User: The target is 6565_t:CDS:1, with this sequence: MASQHVPFDPPAFLSLLIGASLVSFELYLDLFPEYQPPPVAALREFVGPDVCRGITYFVIVVHSLETLYVVKVLRSRGESDWKNILMWVVASLCLGLFGTYKLFKKTEDKTKKVE

The starting minibinder is: SPERERLERELDALEEAMLEQPTELVDEIFDAAAQGEPPEEARPRLIRAFAELAINEIRLFAVAAELEEADD

The two are predicted to dock like this:
Amino acid sequence: MASQHVPFDPPAFLSLLIGASLVSFELYLDLFPEYQPPPVAALREFVGPDVCRGITYFVIVVHSLETLYVVKVLRSRGESDWKNILMWVVASLCLGLFGTYKLFKKTEDKTKKVE
Amino acid sequence: SPERERLERELDALEEAMLEQPTELVDEIFDAAAQGEPPEEARPRLIRAFAELAINEIRLFAVAAELEEADD
């Protein structure tokens, strides 16, 4: 019997905080040069605008591909609760597999109780 | 299954590296800037460090896919 529900299992809070902060700051650094105080603008120039753009492109493309894969996996496991799928999707778009890697790990407590 | 346990350890190791490596890169950027290192000397090193992060993200994806296939 296929599972009907794959509950969202977030990564550790510290991992979420660090990952979300880094992704958010990098996107800010590349996409919003007009809203940067002088030390931030200097940091952007030190790293290089082209380097910032390359990182942004990598993040967007890879996170999008990973999110499509996460949706495919959730659907193939029988998940139909759109709210739960949305939580996995948001985590994947924001953090990639860093936010969703637990989907691929064994859920020991639940698995052992059912079996 | 010993294979699944190995893949899960690899996933955990990659997740840990994906937490540590970006913070190390940020520290290196700030240190280079604070020392006044010329950007043309620092940037190739910074690009290389990012490439290592990108490779680890791709590895994480590959390991996750192997785990999904092994579990089905």
């Amino acid at each position: 019997m296929a599972s009907q529900h794959v509950p969202f299992d977030p990564p550790a809070f510290l991992s979420l905080l660090i990952g979300a902060s880094l992704v958010s700051f990098e996107l800010y650094l590349d996409l919003f040069p007009e809203y940067q105080p002088p030390p931030v603008a200097a940091l952007r120039e030190f790293v290089g605008p082209d380097v910032c753009r390359g990182i942004t492109y990598f993040v967007i493309v890879v996170h999008s591909l990973e999110t499509l894969y996460v949706v495919k996996v959730l659907r193939s496991r029988g998940e139909s609760d759109w709210k739960n799928i949305l939580m996995w999707v948001v985590a994947s778009l924001c953090l990639g597999l860093f936010g969703t890697y637990k989907l691929f790990k064994k859920t020991e407590d639940k698995t052992k109780k059912v079996e | 299954s010993p294979e699944r346990e190995r893949l899960e350890r690899e996933l955990d190791a990659l997740e840990e590296a994906m937490l540590e490596q970006p913070t190390e890169l940020v520290d290196e950027i700030f240190d280079a800037a604070a020392q006044g290192e010329p950007p043309e000397e620092a940037r190739p090193r910074l690009i290389r460090a990012f490439a290592e992060l990108a490779i680890n993200e791709i590895r994480l994806f590959a390991v996750a896919a192997e785990l999904e296939e092994a579990d089905d």

Expert: All structures and changes in binding described here are computed predictions, unconfirmed by measurement.

User: What does tyrosine in place of the binder's Glu37 do?

Expert: Glu37 sits in a loop and only grazes target Phe46. Predicted affinity decreases. Tyrosine makes no better contact, and binder Ala33 loses its hold on Phe46, which may explain the cost.

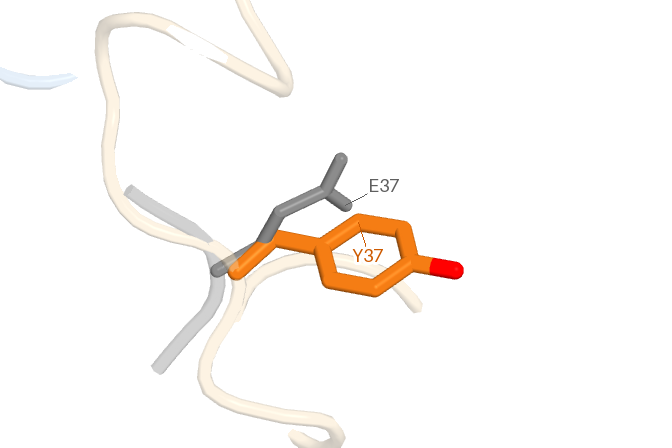
Tyrosine (orange) in place of Glu37 (gray), with no target residue, otherwise blue, near enough to draw. Here and below, any dashes link polar atoms that lie close in one sampled model; a bond that most other predictions lack is treated as absent in the text.

User: And leucine in place of Ala42?

Expert: Ala42, in helix 2, rests against target Phe46. Predicted affinity decreases relative to the start. Leucine still meets that ring, but its bulk may disturb its neighbours: binder Ala33 leaves Phe46, and binder Arg43 loses a hydrogen bond to the backbone of target Glu45.

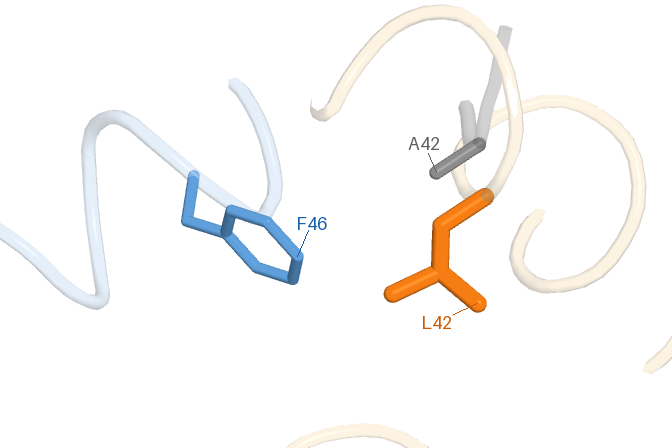
Leucine in place of Ala42, beside target Phe46.

User: What about phenylalanine in place of Ala33, with glycine in place of Ala54?

Expert: Ala33 in helix 1 touches target Phe46, and Ala54 in helix 2 touches target Phe58. Predicted affinity increases, making this variant the current lead. Phe33 spreads across target Ala42, Leu43 and Phe46, while Gly54 hardly reaches Phe58. The wider hydrophobic contact may outweigh a lost salt bridge between binder Asp12 and target Lys105, but neither substitution can be credited alone.

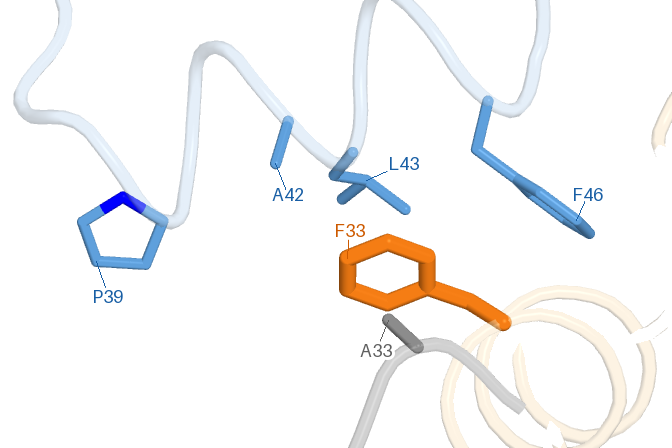
Phenylalanine in place of Ala33, with target Pro39, Ala42, Leu43 and Phe46.

User: How does tryptophan in place of Asp72 fare?

Expert: Asp72, at the binder's tail, has no stable target contact. Predicted affinity decreases. Tryptophan lies against target Arg77, but the binder shifts and its Leu19 leaves target Leu97 and Tyr101. The rearrangement may cost more than it gains.

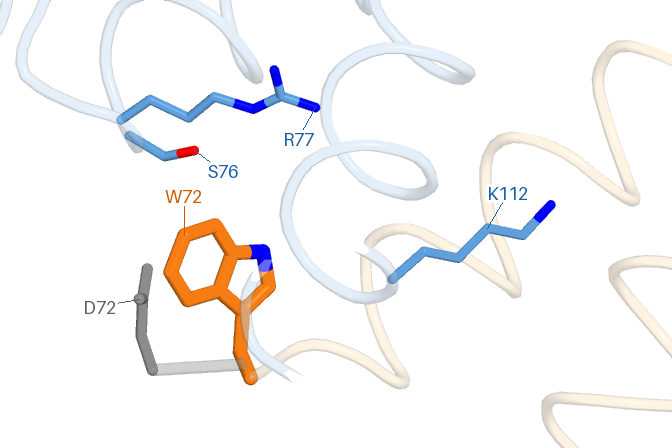
Tryptophan in place of Asp72, with target Ser76, Arg77 and Lys112.

User: What happens with methionine in place of Pro22?

Expert: Pro22, in helix 1, contacts target Phe98. Predicted affinity increases greatly, and this becomes the current lead, retaining Phe33 and Gly54. Methionine reaches target Ile18 and Leu22 as well as Phe98. The pose shifts, and binder Arg4, Glu8 and Leu11 gain contacts with target Phe104, Lys105 and Tyr101, respectively. A flexible nonpolar chain probably fills this hydrophobic patch better, and removing proline may also steady the helix.

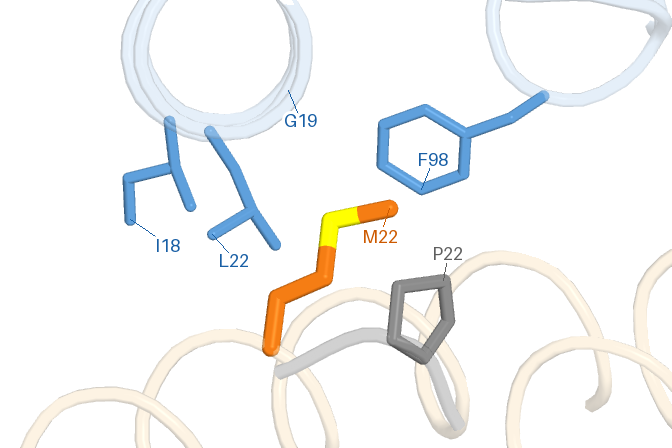
Methionine in place of Pro22, with target Ile18, Gly19, Leu22 and Phe98.

User: And proline in place of Phe33?

Expert: Phe33 covers target Ala42, Leu43 and Phe46. Predicted affinity holds about steady, so the current lead keeps phenylalanine. Proline touches only Phe46, but binder Ile29 and Phe30 pick up target Leu43, perhaps compensating for the missing ring.

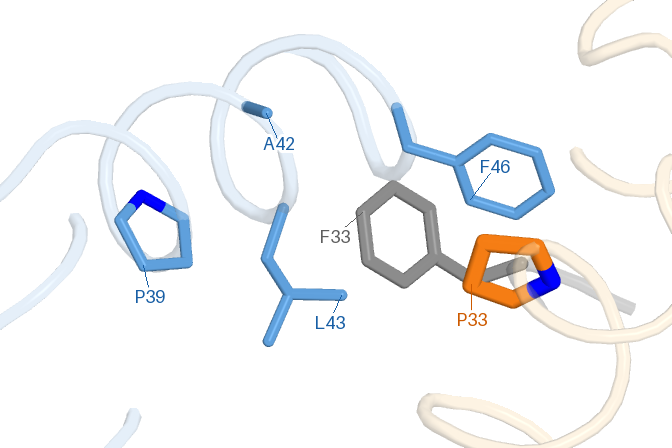
Proline in place of Phe33, with target Ala42, Leu43 and Phe46.

User: What of valine in place of Ala65?

Expert: Ala65, in helix 2, meets target Tyr69. There is little change in predicted affinity. Valine keeps the same partner, so its extra bulk apparently adds little.

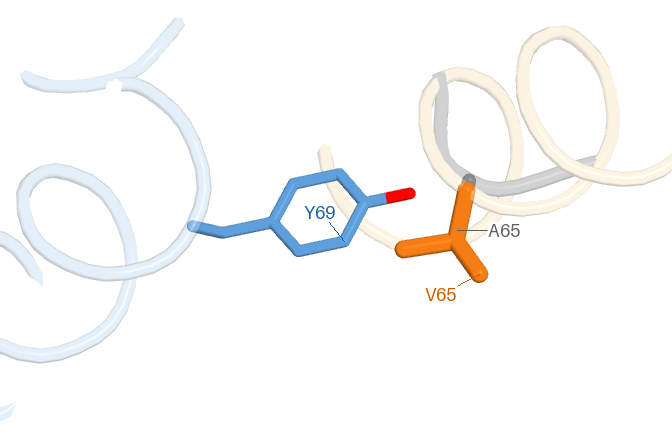
Valine in place of Ala65, beside target Tyr69.

User: How about proline in place of Glu8 and asparagine in place of Asp12?

Expert: Both helix 1 residues touch target Lys105, Asp12 through a salt bridge, and Glu8 also hydrogen-bonds to the backbone of target Lys106. Predicted affinity decreases. Asn12 hydrogen-bonds to Lys105, but Pro8 has no lasting contact, and binder Arg4 loses its bond to target Phe104. Lost charge pairing or a helix distorted by proline could be responsible.

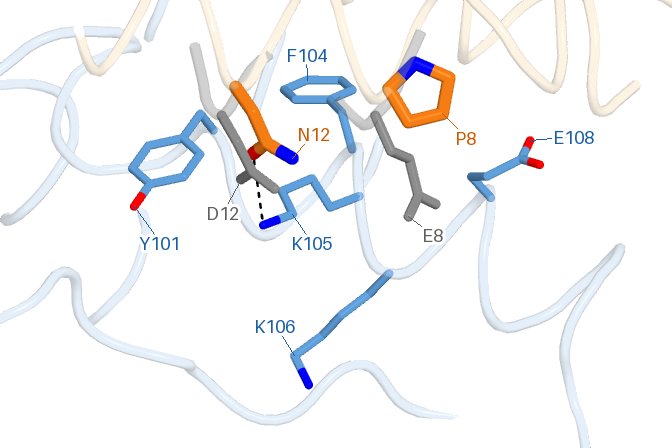
Proline in place of Glu8 and asparagine in place of Asp12, with target Phe104, Lys105 and Lys106.

User: And alanine in place of Glu57, with lysine in place of Leu60?

Expert: In helix 2, Glu57 hydrogen-bonds to the backbone of target Leu97 and lies against the similarly charged target Glu66. Binder Leu60 also contacts Leu97. Predicted affinity decreases for the pair. Lys60 forms a salt bridge with Glu66, but Ala57 only brushes target Val62, and helix 1 trades some contacts for others. The bridge may not repay the lost hydrophobic packing.

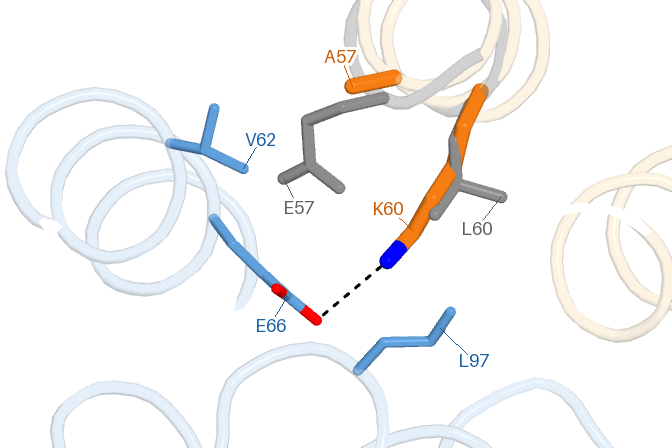
Alanine in place of Glu57 and lysine in place of Leu60, with target Val62, Glu66 and Leu97 and the old binder overlaid on the new pose.

User: What does serine in place of Glu57 do alone?

Expert: It removes the same glutamate from beside target Glu66 and Leu97. Predicted affinity is essentially unchanged. Serine just skims target Val62 and Glu66, so relief of charge repulsion may balance the lost hydrogen bond.

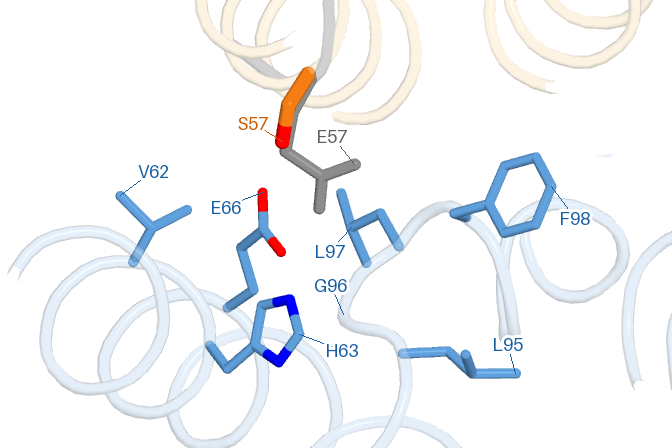
Serine in place of Glu57, with target Val62, Glu66 and Leu97.

User: And glycine in place of Ala32?

Expert: Ala32, in helix 1, leans on target Phe46. Predicted affinity stays about level. Glycine nearly loses that contact, suggesting the methyl group contributes little.

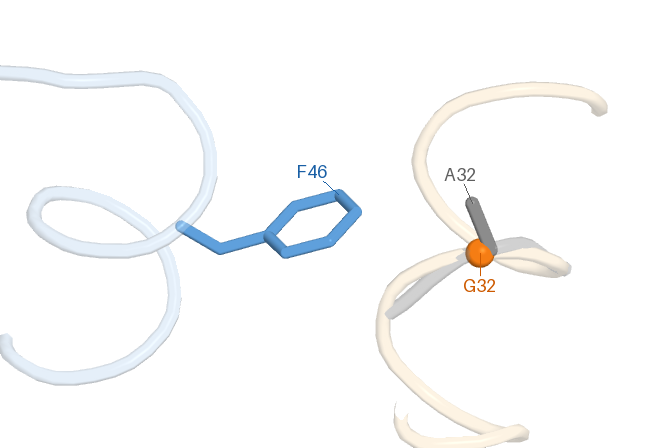
Glycine in place of Ala32, beside target Phe46.

User: What about isoleucine in place of Arg43 and phenylalanine in place of Gly54?

Expert: Arg43, in helix 2, hydrogen-bonds to the target backbone at Glu45, Phe46 and Val47, and lies against Val47 and Val51. Binder Gly54 scarcely meets target Phe58. Predicted affinity decreases sharply. Phe54 reaches target Phe58 and Val62, while Ile43 keeps only a nonpolar contact with target Val47. The lost hydrogen bonds are a likely cause, though crowding by the new ring could contribute.

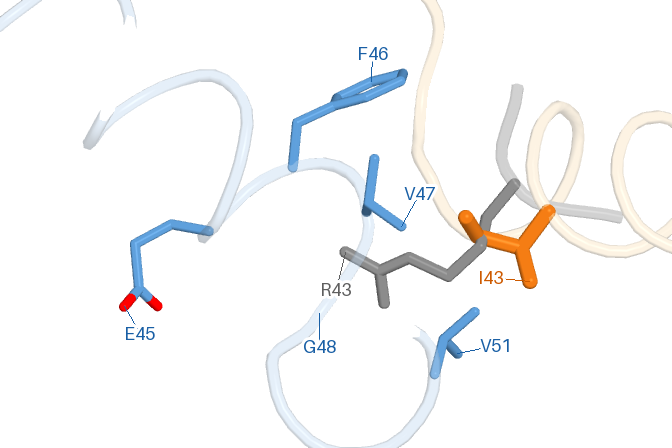
Isoleucine in place of Arg43, with target Glu45, Phe46, Val47 and Val51.

User: How do phenylalanine in place of Glu15 and tryptophan in place of Ala65 fare?

Expert: Glu15, in helix 1, hydrogen-bonds to target Ser15 and touches Phe98 and Tyr101, while binder Ala65 meets target Tyr69. Predicted affinity hardly moves. Both rings keep those partners, and Phe15 adds target Pro11 but gives up the hydrogen bond, possibly an even trade.

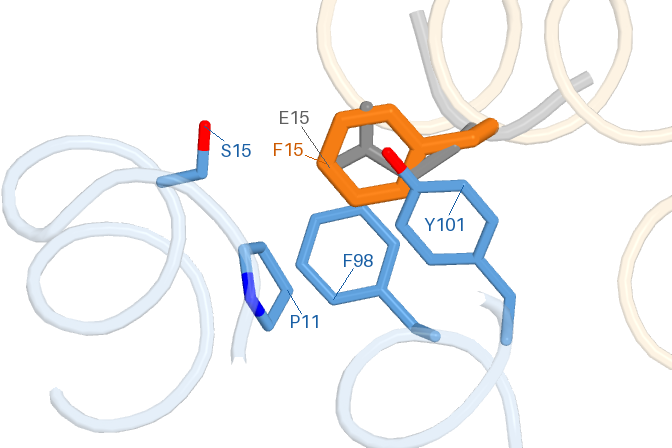
Phenylalanine in place of Glu15, with target Pro11, Ser15, Phe98 and Tyr101.

User: And phenylalanine in place of Glu68?

Expert: Glu68, late in helix 2, contacts target Val73 and Phe104 and forms a salt bridge with Arg77. Predicted affinity remains similar. The ring loses the bridge but adds target Tyr69 and Ser76, which may make up the difference.

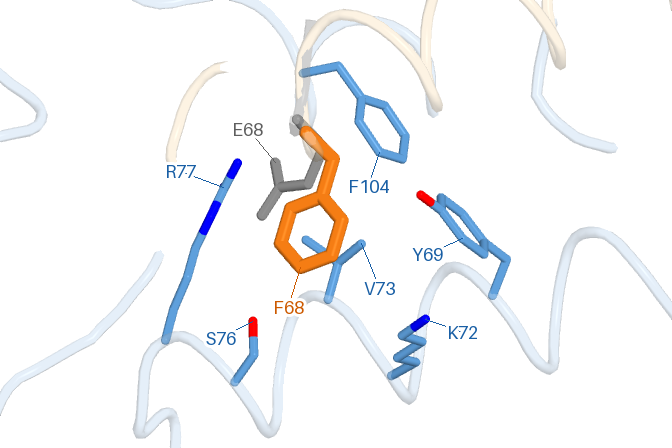
Phenylalanine in place of Glu68, with target Tyr69, Val73, Ser76, Arg77 and Phe104.

User: What of methionine in place of Glu69?

Expert: This helix 2 residue has no persistent target contact. No real change in predicted affinity follows, probably because methionine finds no partner either.

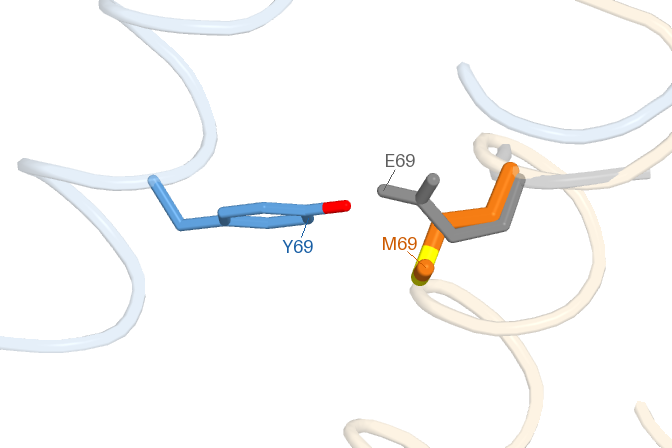
Methionine in place of Glu69, with target Tyr69.

User: How about tyrosine in place of Glu68?

Expert: The current lead still has Glu68 against target Val73, Arg77 and Phe104. Predicted affinity is about the same. Tyrosine keeps Val73 and Phe104 and hydrogen-bonds to target Ser76, perhaps offsetting the lost salt bridge.

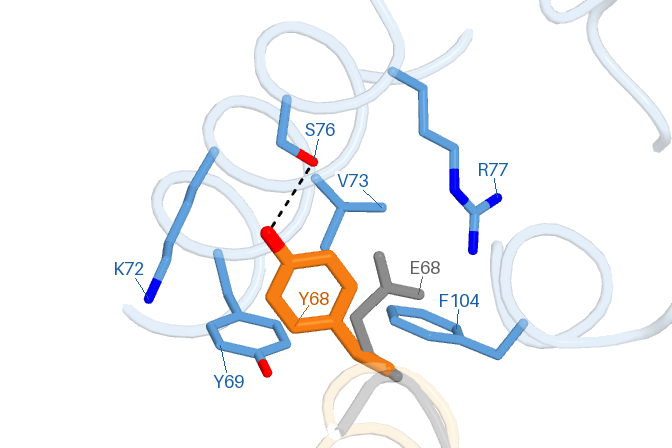
Tyrosine in place of Glu68, with target Val73, Ser76, Arg77 and Phe104.

User: And serine in place of Glu57, with tyrosine in place of Leu67?

Expert: Glu57 contacts target Glu66 and Leu97, and Leu67, further along binder helix 2, rests on target Phe104. Here predicted affinity decreases. Ser57 makes only glancing contacts and Tyr67 stays on Phe104, but binder Arg4 loses its bond to that residue, and binder Leu11 moves there from target Tyr101. Since serine alone is neutral, the bulkier tyrosine is the likelier cause, by itself or in combination.

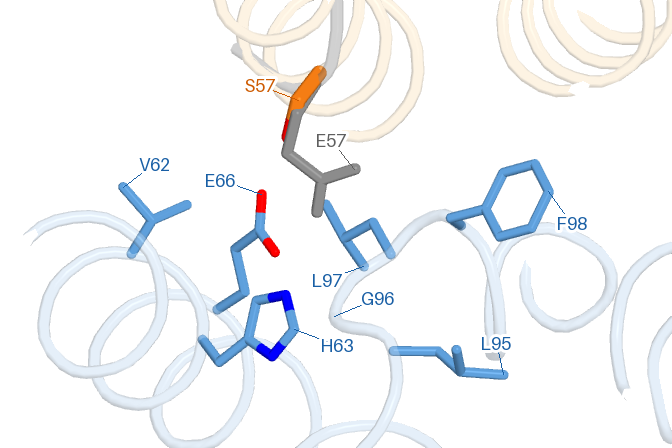
Serine in place of Glu57, with target Val62, Glu66 and Leu97.

User: What does tyrosine in place of Arg43 do?

Expert: Arg43 bonds to the target backbone from Glu45 to Val47 and touches Val51. Predicted affinity decreases. Tyrosine retains only the Val51 contact. This single substitution suggests that arginine's hydrogen bonds matter, plausibly because its positive tip suits the exposed carbonyls at the end of a target helix.

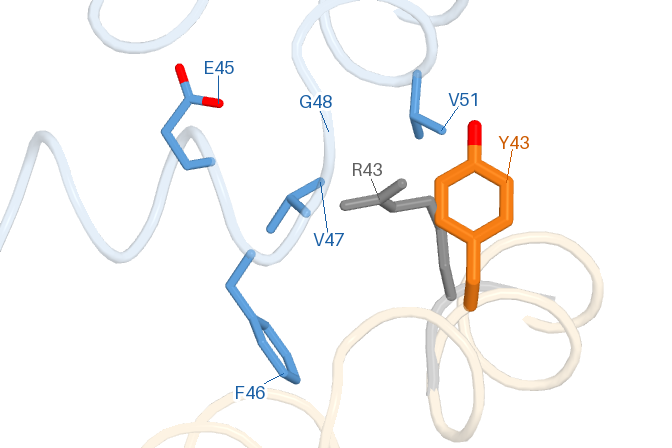
Tyrosine in place of Arg43, with target Glu45, Phe46, Val47 and Val51.

User: And isoleucine in place of Arg43, with arginine in place of Glu68?

Expert: Arg43 holds that same stretch of target backbone, and Glu68 pairs with target Arg77. Predicted affinity decreases steeply. The variant cannot be placed reliably on the target, so its contacts are unknown. Isoleucine's side chain cannot hydrogen-bond and Arg68 might repel target Arg77, but these explanations rest on chemistry alone.

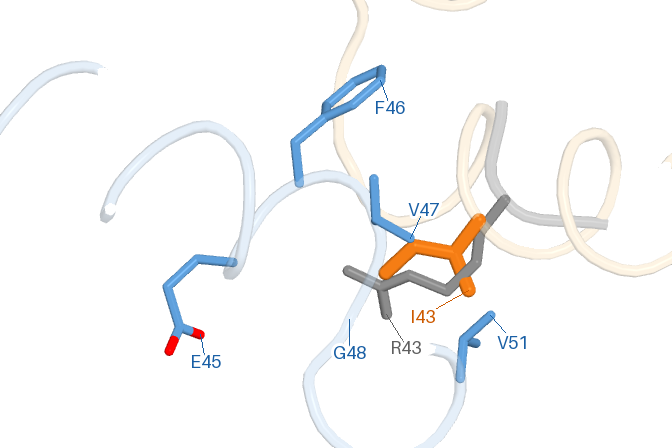
Isoleucine in place of Arg43, overlaid on the earlier design's pose, with target Glu45, Phe46 and Val47.

User: Which design is best overall?

Expert: The current lead, carrying Met22, Phe33 and Gly54, has far higher predicted affinity than the start and a confidently modelled interface. Its sequence is: SPERERLERELDALEEAMLEQMTELVDEIFDAFAQGEPPEEARPRLIRAFAELGINEIRLFAVAAELEEADD

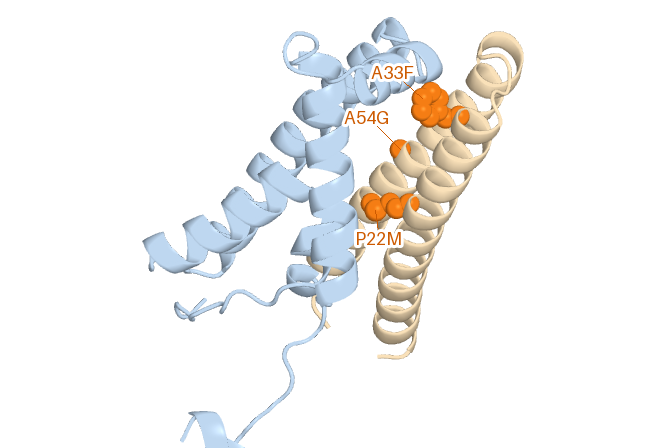
The final complex, with the target pale blue, the binder pale orange and side chains that differ from the start as orange spheres.

User: What does this target want from a binder?

Expert: The predictions most clearly favor a flexible hydrophobic side chain at binder position 22, against target Ile18, Leu22 and Phe98, and arginine at 43, bonded to the target backbone from Glu45 to Val47. Phenylalanine at 33 with glycine at 54 is favored as a pair, although proline serves about as well at 33.

Less directly, paired substitutions support keeping acidic residues at binder positions 8 and 12 near target Lys105, and leucines at 60 and 67 against target Leu97 and Phe104. Binder positions 15, 32, 57, 65, 68 and 69 tolerate some change without predicted gain.

The predictions argue against replacing Arg43 and against adding bulk at binder positions 37, 42 or 72. Proline at 8, lysine at 60, tyrosine at 67 and arginine at 68 are also suspect, though none is tested alone. A new contact appears worthwhile only when it outweighs those it displaces.